# Substitutions in a minibinder against a YCII-related domain-containing protein

The target is a YCII-related domain-containing protein.

Target sequence: MSKFIVMYHARAPYMQMMQEMGATQEDMQAQMQAWMEWAGRCGDVLPEMGGPMVGNLKLTNAGSSASDRNVVGYSILEAENMAGAQAILEDHPHFKLDPSCEIEVHEVMNMPGQG

Starting binder sequence: GRAEREALEVLDYFLSALEEIVDSLSPEQRQFVIRFLESQLDRLAALLDYVEQLIDPEGRPYTEEDVEELAAMIEELARDVAEIIRRAQ

Co-folded model of the target and the binder:
Amino acid sequence: MSKFIVMYHARAPYMQMMQEMGATQEDMQAQMQAWMEWAGRCGDVLPEMGGPMVGNLKLTNAGSSASDRNVVGYSILEAENMAGAQAILEDHPHFKLDPSCEIEVHEVMNMPGQG
Amino acid sequence: GRAEREALEVLDYFLSALEEIVDSLSPEQRQFVIRFLESQLDRLAALLDYVEQLIDPEGRPYTEEDVEELAAMIEELARDVAEIIRRAQ
Repeated sequence: MSKFIVMYHARAPYMQMMQEMGATQEDMQAQMQAWMEWAGRCGDVLPEMGGPMVGNLKLTNAGSSASDRNVVGYSILEAENMAGAQAILEDHPHFKLDPSCEIEVHEVMNMPGQG
Repeated sequence: GRAEREALEVLDYFLSALEEIVDSLSPEQRQFVIRFLESQLDRLAALLDYVEQLIDPEGRPYTEEDVEELAAMIEELARDVAEIIRRAQ
């Protein structure tokens, strides 16, 4: 089993996107219910369902600036491999929020002696 | 600053929706909600400490009015979070 860092991307910061979509509170309630149903299907392979994220600070040797990436949430999954992580994320509610929404997945390597 | 305000607005938006559905959640779903909200209480406490020192996380000084406004928002959200946790238990 490996851990996978899951990042939820959108075209704009979360509140801006919701305002532009004209999303109602009923829409948000439905989205939350769908997330809870997904989390329930995952069970133990979802050690962190995660949460909404704000801010996109980019730091370089030359200084800091806002990042061009709008990562609006995260989760932590456990799966045997990337194909397993992909299967867990199939039909994820994030894909239904807006056509621009994407899910980015990274596998955490298990290093010897890691804690 | 602006980043802190955005985070508080997102949290408030999520809490409003959670408040409407929490009583209908299964025990397993409630556990996910509780874990999330407990982490938000920790973040709110840390943010309140920063605001009360009149220095935002970006290093820009707050005015007295900014401090009072942000502290009030943080305290209100913390009460809302605690209430939803209580309802989910």

All structures and binding effects described here are computed predictions, and none has been measured.

## The helices facing target M32, M36 and P52

What does L18Q, in the binder's first helix, do to the starting design?

Result: It is expected to reduce affinity. Binder L18 rests against target M32, and the variant has no reliably predicted binding position. A polar amide is probably a poorer partner than leucine for the nonpolar methionine.

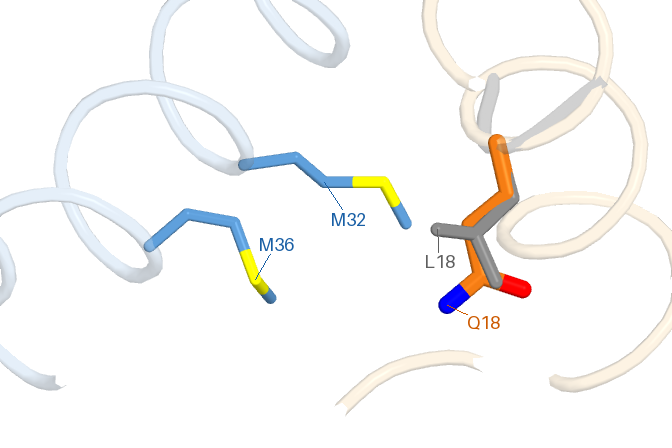
Binder L18Q beside target M32 and M36, with the old side chain gray, the new one orange and target residues blue. Only one of the repeated predictions is pictured each time, with dashes for its possible hydrogen bonds; the text goes by what most predictions agree on, which may be fewer bonds.

How does V10N/E28K, with one substitution in each of the first two helices, compare?

Result: Predicted affinity falls. Binder V10 sits among target M15, P52 and V54, whereas binder E28 only grazes target G40. The new contacts are uncertain. Putting polar asparagine in a nonpolar patch is the likelier cause, but neither substitution is tested alone.

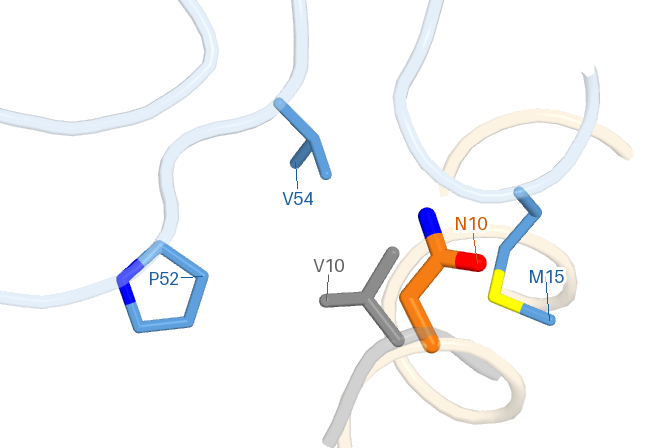
Binder V10N, overlaid on the earlier design's pose, with target M15, P52 and V54.

What follows from Q29D in the binder's second helix?

Result: This is expected to reduce affinity sharply. Binder Q29 lies against target M36, and no dependable complex emerges for the variant. Aspartate is shorter and charged, so it may lose that contact while being costly to shield from water.

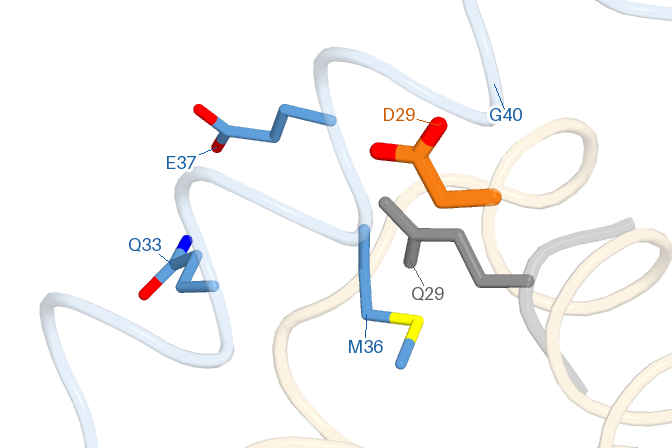
Binder Q29D with target Q33, M36, E37 and G40.

What happens with F36H, further along helix 2?

Result: Binding is predicted to weaken. Binder F36 meets P52 in a target loop, a common pairing of an aromatic ring with proline. The variant's placement is unclear, but the smaller, more polar histidine plausibly covers this surface less well.

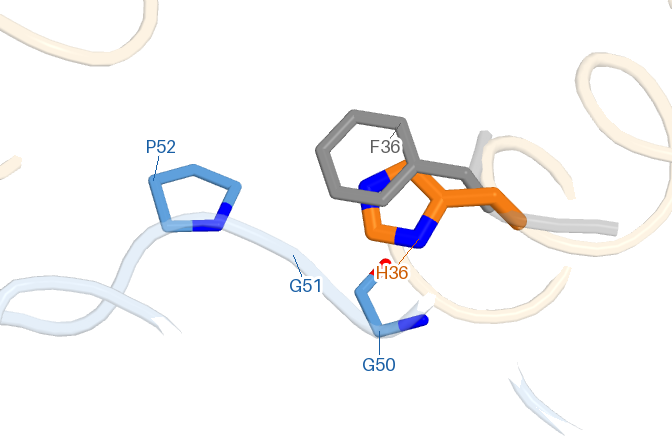
Binder F36H, overlaid on the earlier design's pose, with target G50, G51 and P52.

## Helix 1 along the target's methionines

What is the effect of Y13W/L25K, in helix 1 and the loop after it?

Result: The pair is expected to reduce affinity greatly. Binder Y13 contacts target Y14, M15, M18 and M28, while binder L25 brushes target Q33 and M36. With no trustworthy structure for the variant, crowding by tryptophan and a lysine charge near methionine both remain possible causes.

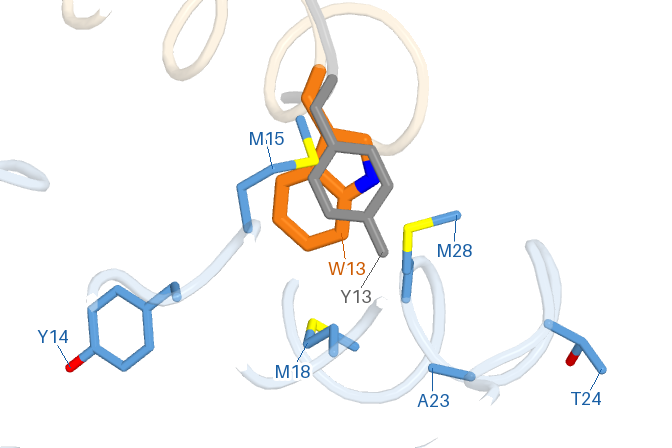
Binder Y13W with target Y14, M15, M18 and M28.

How does I21P, late in helix 1, fare?

Result: Predicted affinity drops steeply. Binder I21 leans on target Q29 and M32, and the variant cannot be placed with confidence. Proline lacks the backbone NH used in helical hydrogen bonds, so it may distort the helix as well as remove isoleucine's contacts.

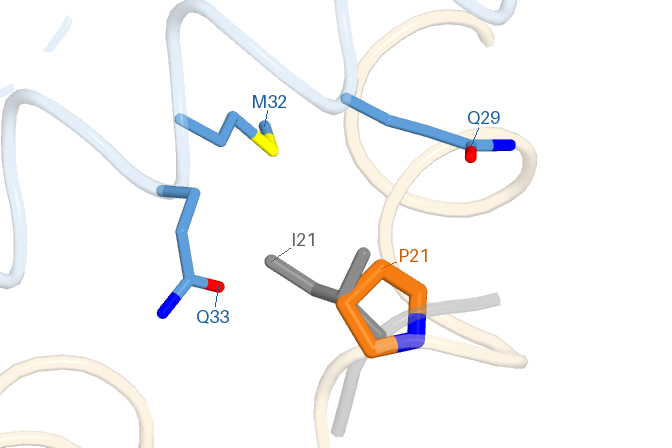
Binder I21P, overlaid on the earlier design's pose, with target Q29, M32 and Q33.

What does Y13E/L25F do at the helix 1 and loop positions seen earlier?

Result: Much weaker binding is expected, and the new contacts are unresolved. Glutamate would bring a charge to where binder Y13 meets target Y14, M15, M18 and M28, which seems unfavorable. The bulkier phenylalanine in the loop could also contribute.

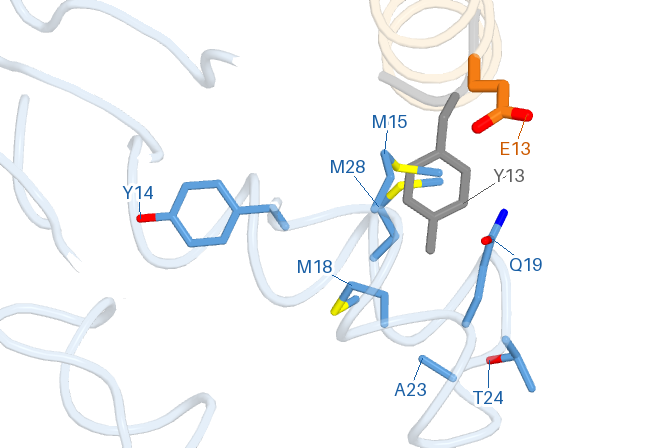
Binder Y13E with target Y14, M15, M18 and M28.

What comes of V10I/Y13I, on neighboring turns of helix 1?

Result: This variant is expected to enhance affinity and replaces the start as the working design. Binder I10 keeps valine's contacts with target M15 and P52, and trades target V54 for Y14. Binder I13 retains target M15, M18 and M28 but gives up Y14.

Elsewhere, binder E6, I21 and L25 gain contact with target M15, Q33 and M36, respectively, while binder F14 loses target M28. The branched, nonpolar isoleucines may let the helix settle better against the flexible methionines. Neither can be credited alone, but position 13 evidently can do without a ring in this pairing.

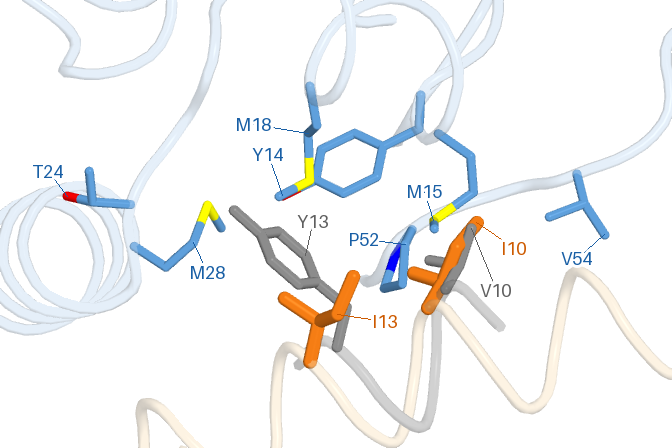
Binder V10I and Y13I with target Y14, M15, M18, M28, P52 and V54.

How does the working design respond to F14P/I21F, both in helix 1?

Result: A large loss of affinity is predicted. Binder F14 touches target Y14, M32 and P52, and binder I21 touches target M32 and Q33. The variant has no convincing bound arrangement. Proline removes a central ring and may kink the helix, while phenylalanine may be too bulky at position 21.

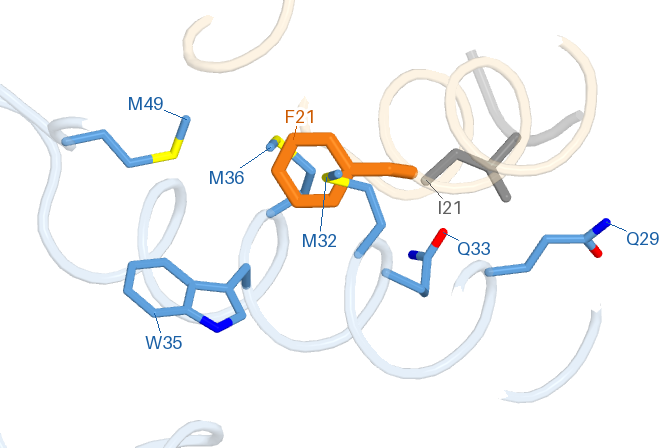
Binder I21F, overlaid on the earlier design's pose, with target Q29, M32, Q33 and M36.

## The target surface from G43 to G55

What does A3P do near the binder's N terminus?

Result: It is expected to enhance affinity and is carried forward. Binder A3 hardly reaches target V54, whereas P3 sits against it. The ring probably adds useful nonpolar contact at little cost, since a helix tolerates proline in its first turn far better than further along.

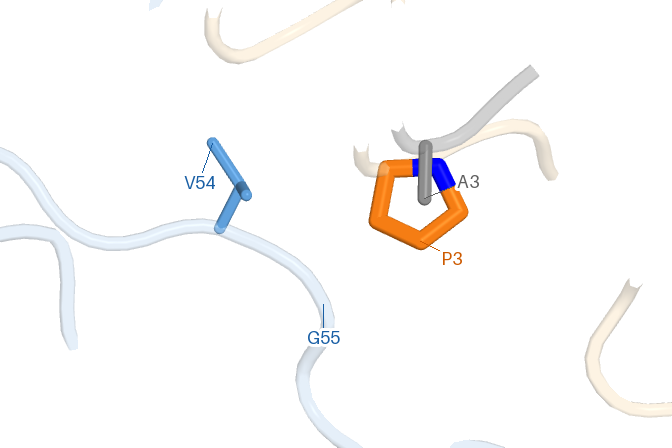
Binder A3P with target V54 and G55.

What happens when L18I/F36M exchanges nonpolar residues in helices 1 and 2?

Result: Modelled affinity declines. Binder I18 still meets target M32. Binder F36 now spans target M49, G51 and P52, but its methionine replacement keeps only M49, and binder F32 loses target G43. This suggests that the flat ring matters, although an effect of L18I cannot be excluded.

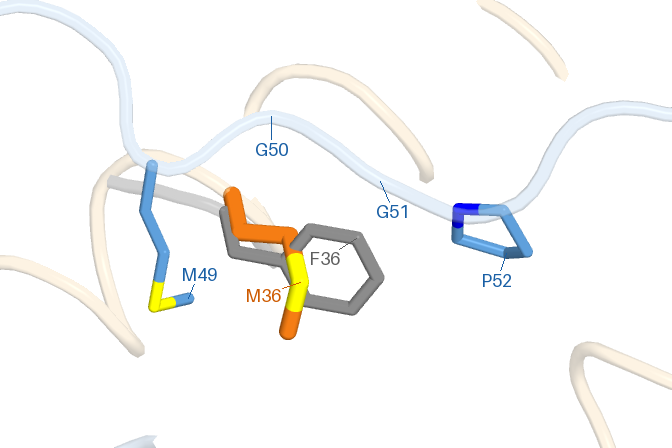
Binder F36M with target M49, G50, G51 and P52.

What is the outcome of E6M, early in helix 1?

Result: It is expected to reduce affinity severely. Binder E6 lies against target V54, and the variant's position on the target is uncertain. The contacts do not explain this, since methionine would seem a reasonable neighbor for valine.

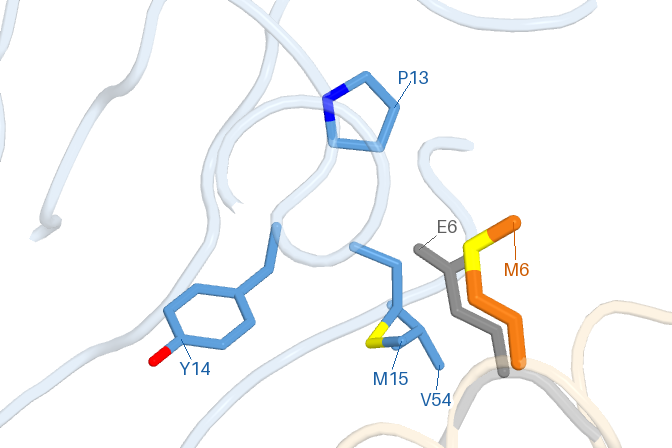
Binder E6M, overlaid on the earlier design's pose, with target P13, Y14, M15 and V54.

How does L18D/F32M, spanning helices 1 and 2, compare?

Result: Predicted binding is far weaker, with no reliable model of the complex. Binder L18 contacts target M32, and binder F32 covers target A39, G43, L46 and M49. Given L18Q, a charged aspartate probably suits position 18 poorly, and losing the ring at position 32 may add to the cost.

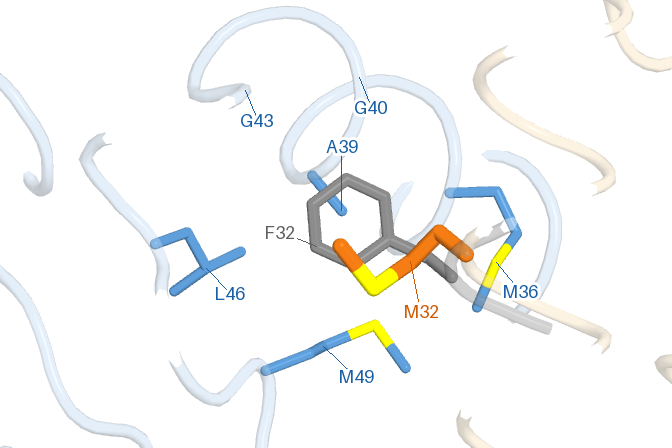
Binder F32M, overlaid on the earlier design's pose, with target A39, G43, L46 and M49.

What does P3R/F32Y do at the start of helix 1 and in helix 2?

Result: The pair is expected to reduce affinity greatly. Binder R3 contacts target G55 in place of V54. Binder Y32 still touches target M49 and hydrogen bonds to its backbone, but leaves target A39, G43 and L46. Binder A7, E9 and F36 also lose target V54, M15 and P52, respectively. The new hydrogen bond apparently cannot repay the lost packing, whichever substitution is responsible.

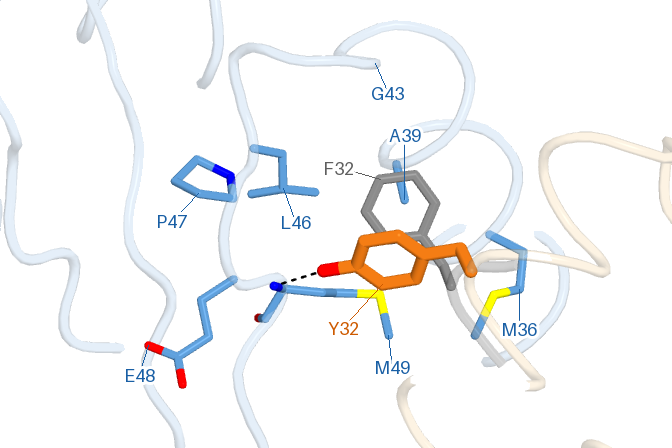
Binder F32Y with target A39, G43, L46 and M49.

## Contacts around target P52 and M36

What follows from A7Y in helix 1?

Result: This substitution is expected to enhance affinity and joins the working design. Binder A7 touches target V54, whereas Y7 reaches target P52 instead. An aromatic ring against proline probably offers a broader contact than alanine's methyl group can make.

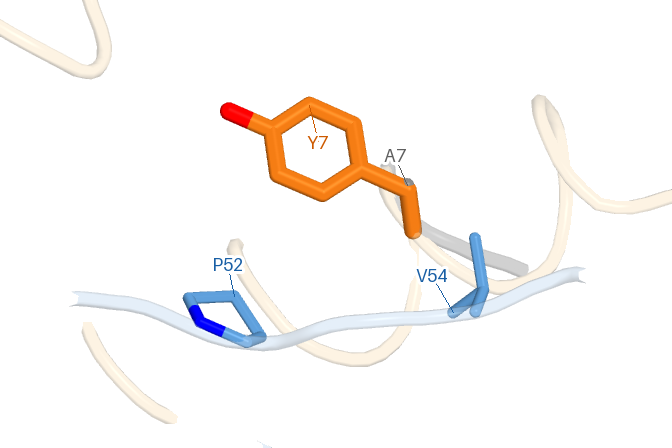
Binder A7Y with target P52 and V54.

What happens with Q29D/E58P, in helix 2 and a later loop?

Result: Computed affinity falls a long way, and the bound arrangement is unclear. Binder Q29 contacts target M36, while binder E58 has no consistent target partner. Q29D alone carries a large predicted penalty in the starting design, so it may be sufficient here.

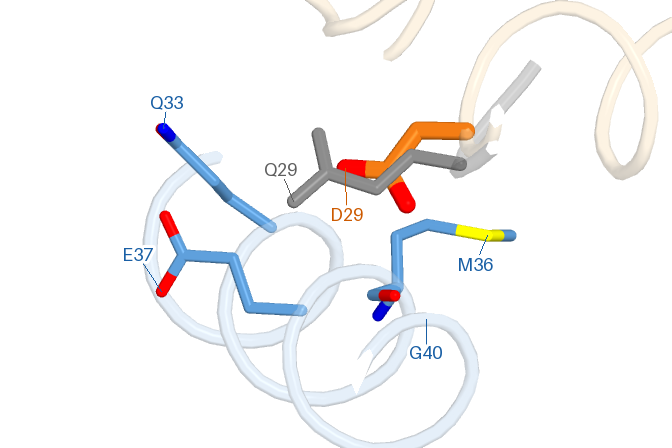
Binder Q29D with target Q33, M36, E37 and G40.

How does Y7G/E58P fare?

Result: It is expected to reduce affinity sharply. Binder Y7's contact with target P52 disappears, and G7 only skims target V54. Binder position 58 makes no lasting target contact before or after. Glycine removes the ring and may loosen the helix, though proline could separately disturb the binder's fold.

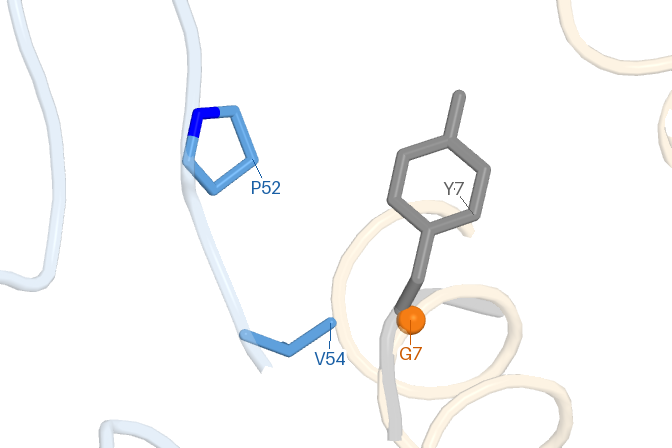
Binder Y7G with target P52 and V54.

## The whole interface

The best design overall carries A3P/A7Y/V10I/Y13I. Its interface is confidently modelled, and it is expected to bind far more strongly than the start.

Final binder sequence: GRPEREYLEILDIFLSALEEIVDSLSPEQRQFVIRFLESQLDRLAALLDYVEQLIDPEGRPYTEEDVEELAAMIEELARDVAEIIRRAQ

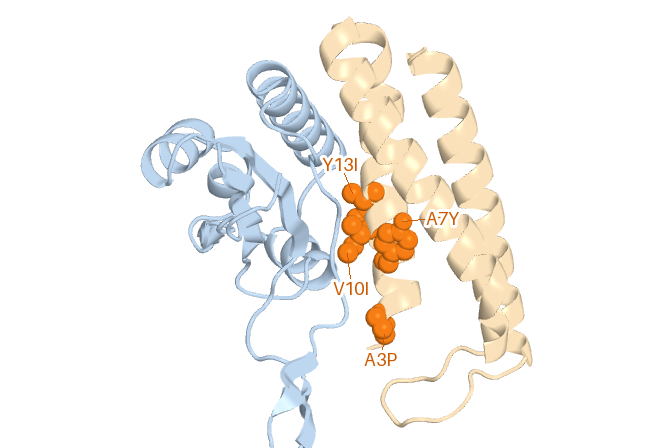
The final complex, with the target pale blue, the binder pale orange and side chains that differ from the start as orange spheres.

The predictions favor a closely fitted nonpolar face on helix 1. Binder I10, I13, F14, A17, L18 and I21 together cover target Y14, M15, M28 and M32, with isoleucines at 10 and 13 favored as a pair. Near the helix start, proline at 3 suits target V54 and tyrosine at 7 suits target P52.

On helix 2, they favor phenylalanines at 32 and 36, both against target M49 and the latter reaching P52, although position 32 is only varied alongside other substitutions. Binder Q29 is best kept beside target M36, as is binder E6 beside target V54. Hydrogen bonds from the backbone of binder S16 to target Q25, and from binder R35 to the backbone of target P47, appear in the model, but their value is untested.

The predictions argue against polar or charged replacements in the nonpolar face, aspartate at 29, methionine at 6, proline beyond the first turn of helix 1, and giving up broad ring contacts for an isolated hydrogen bond.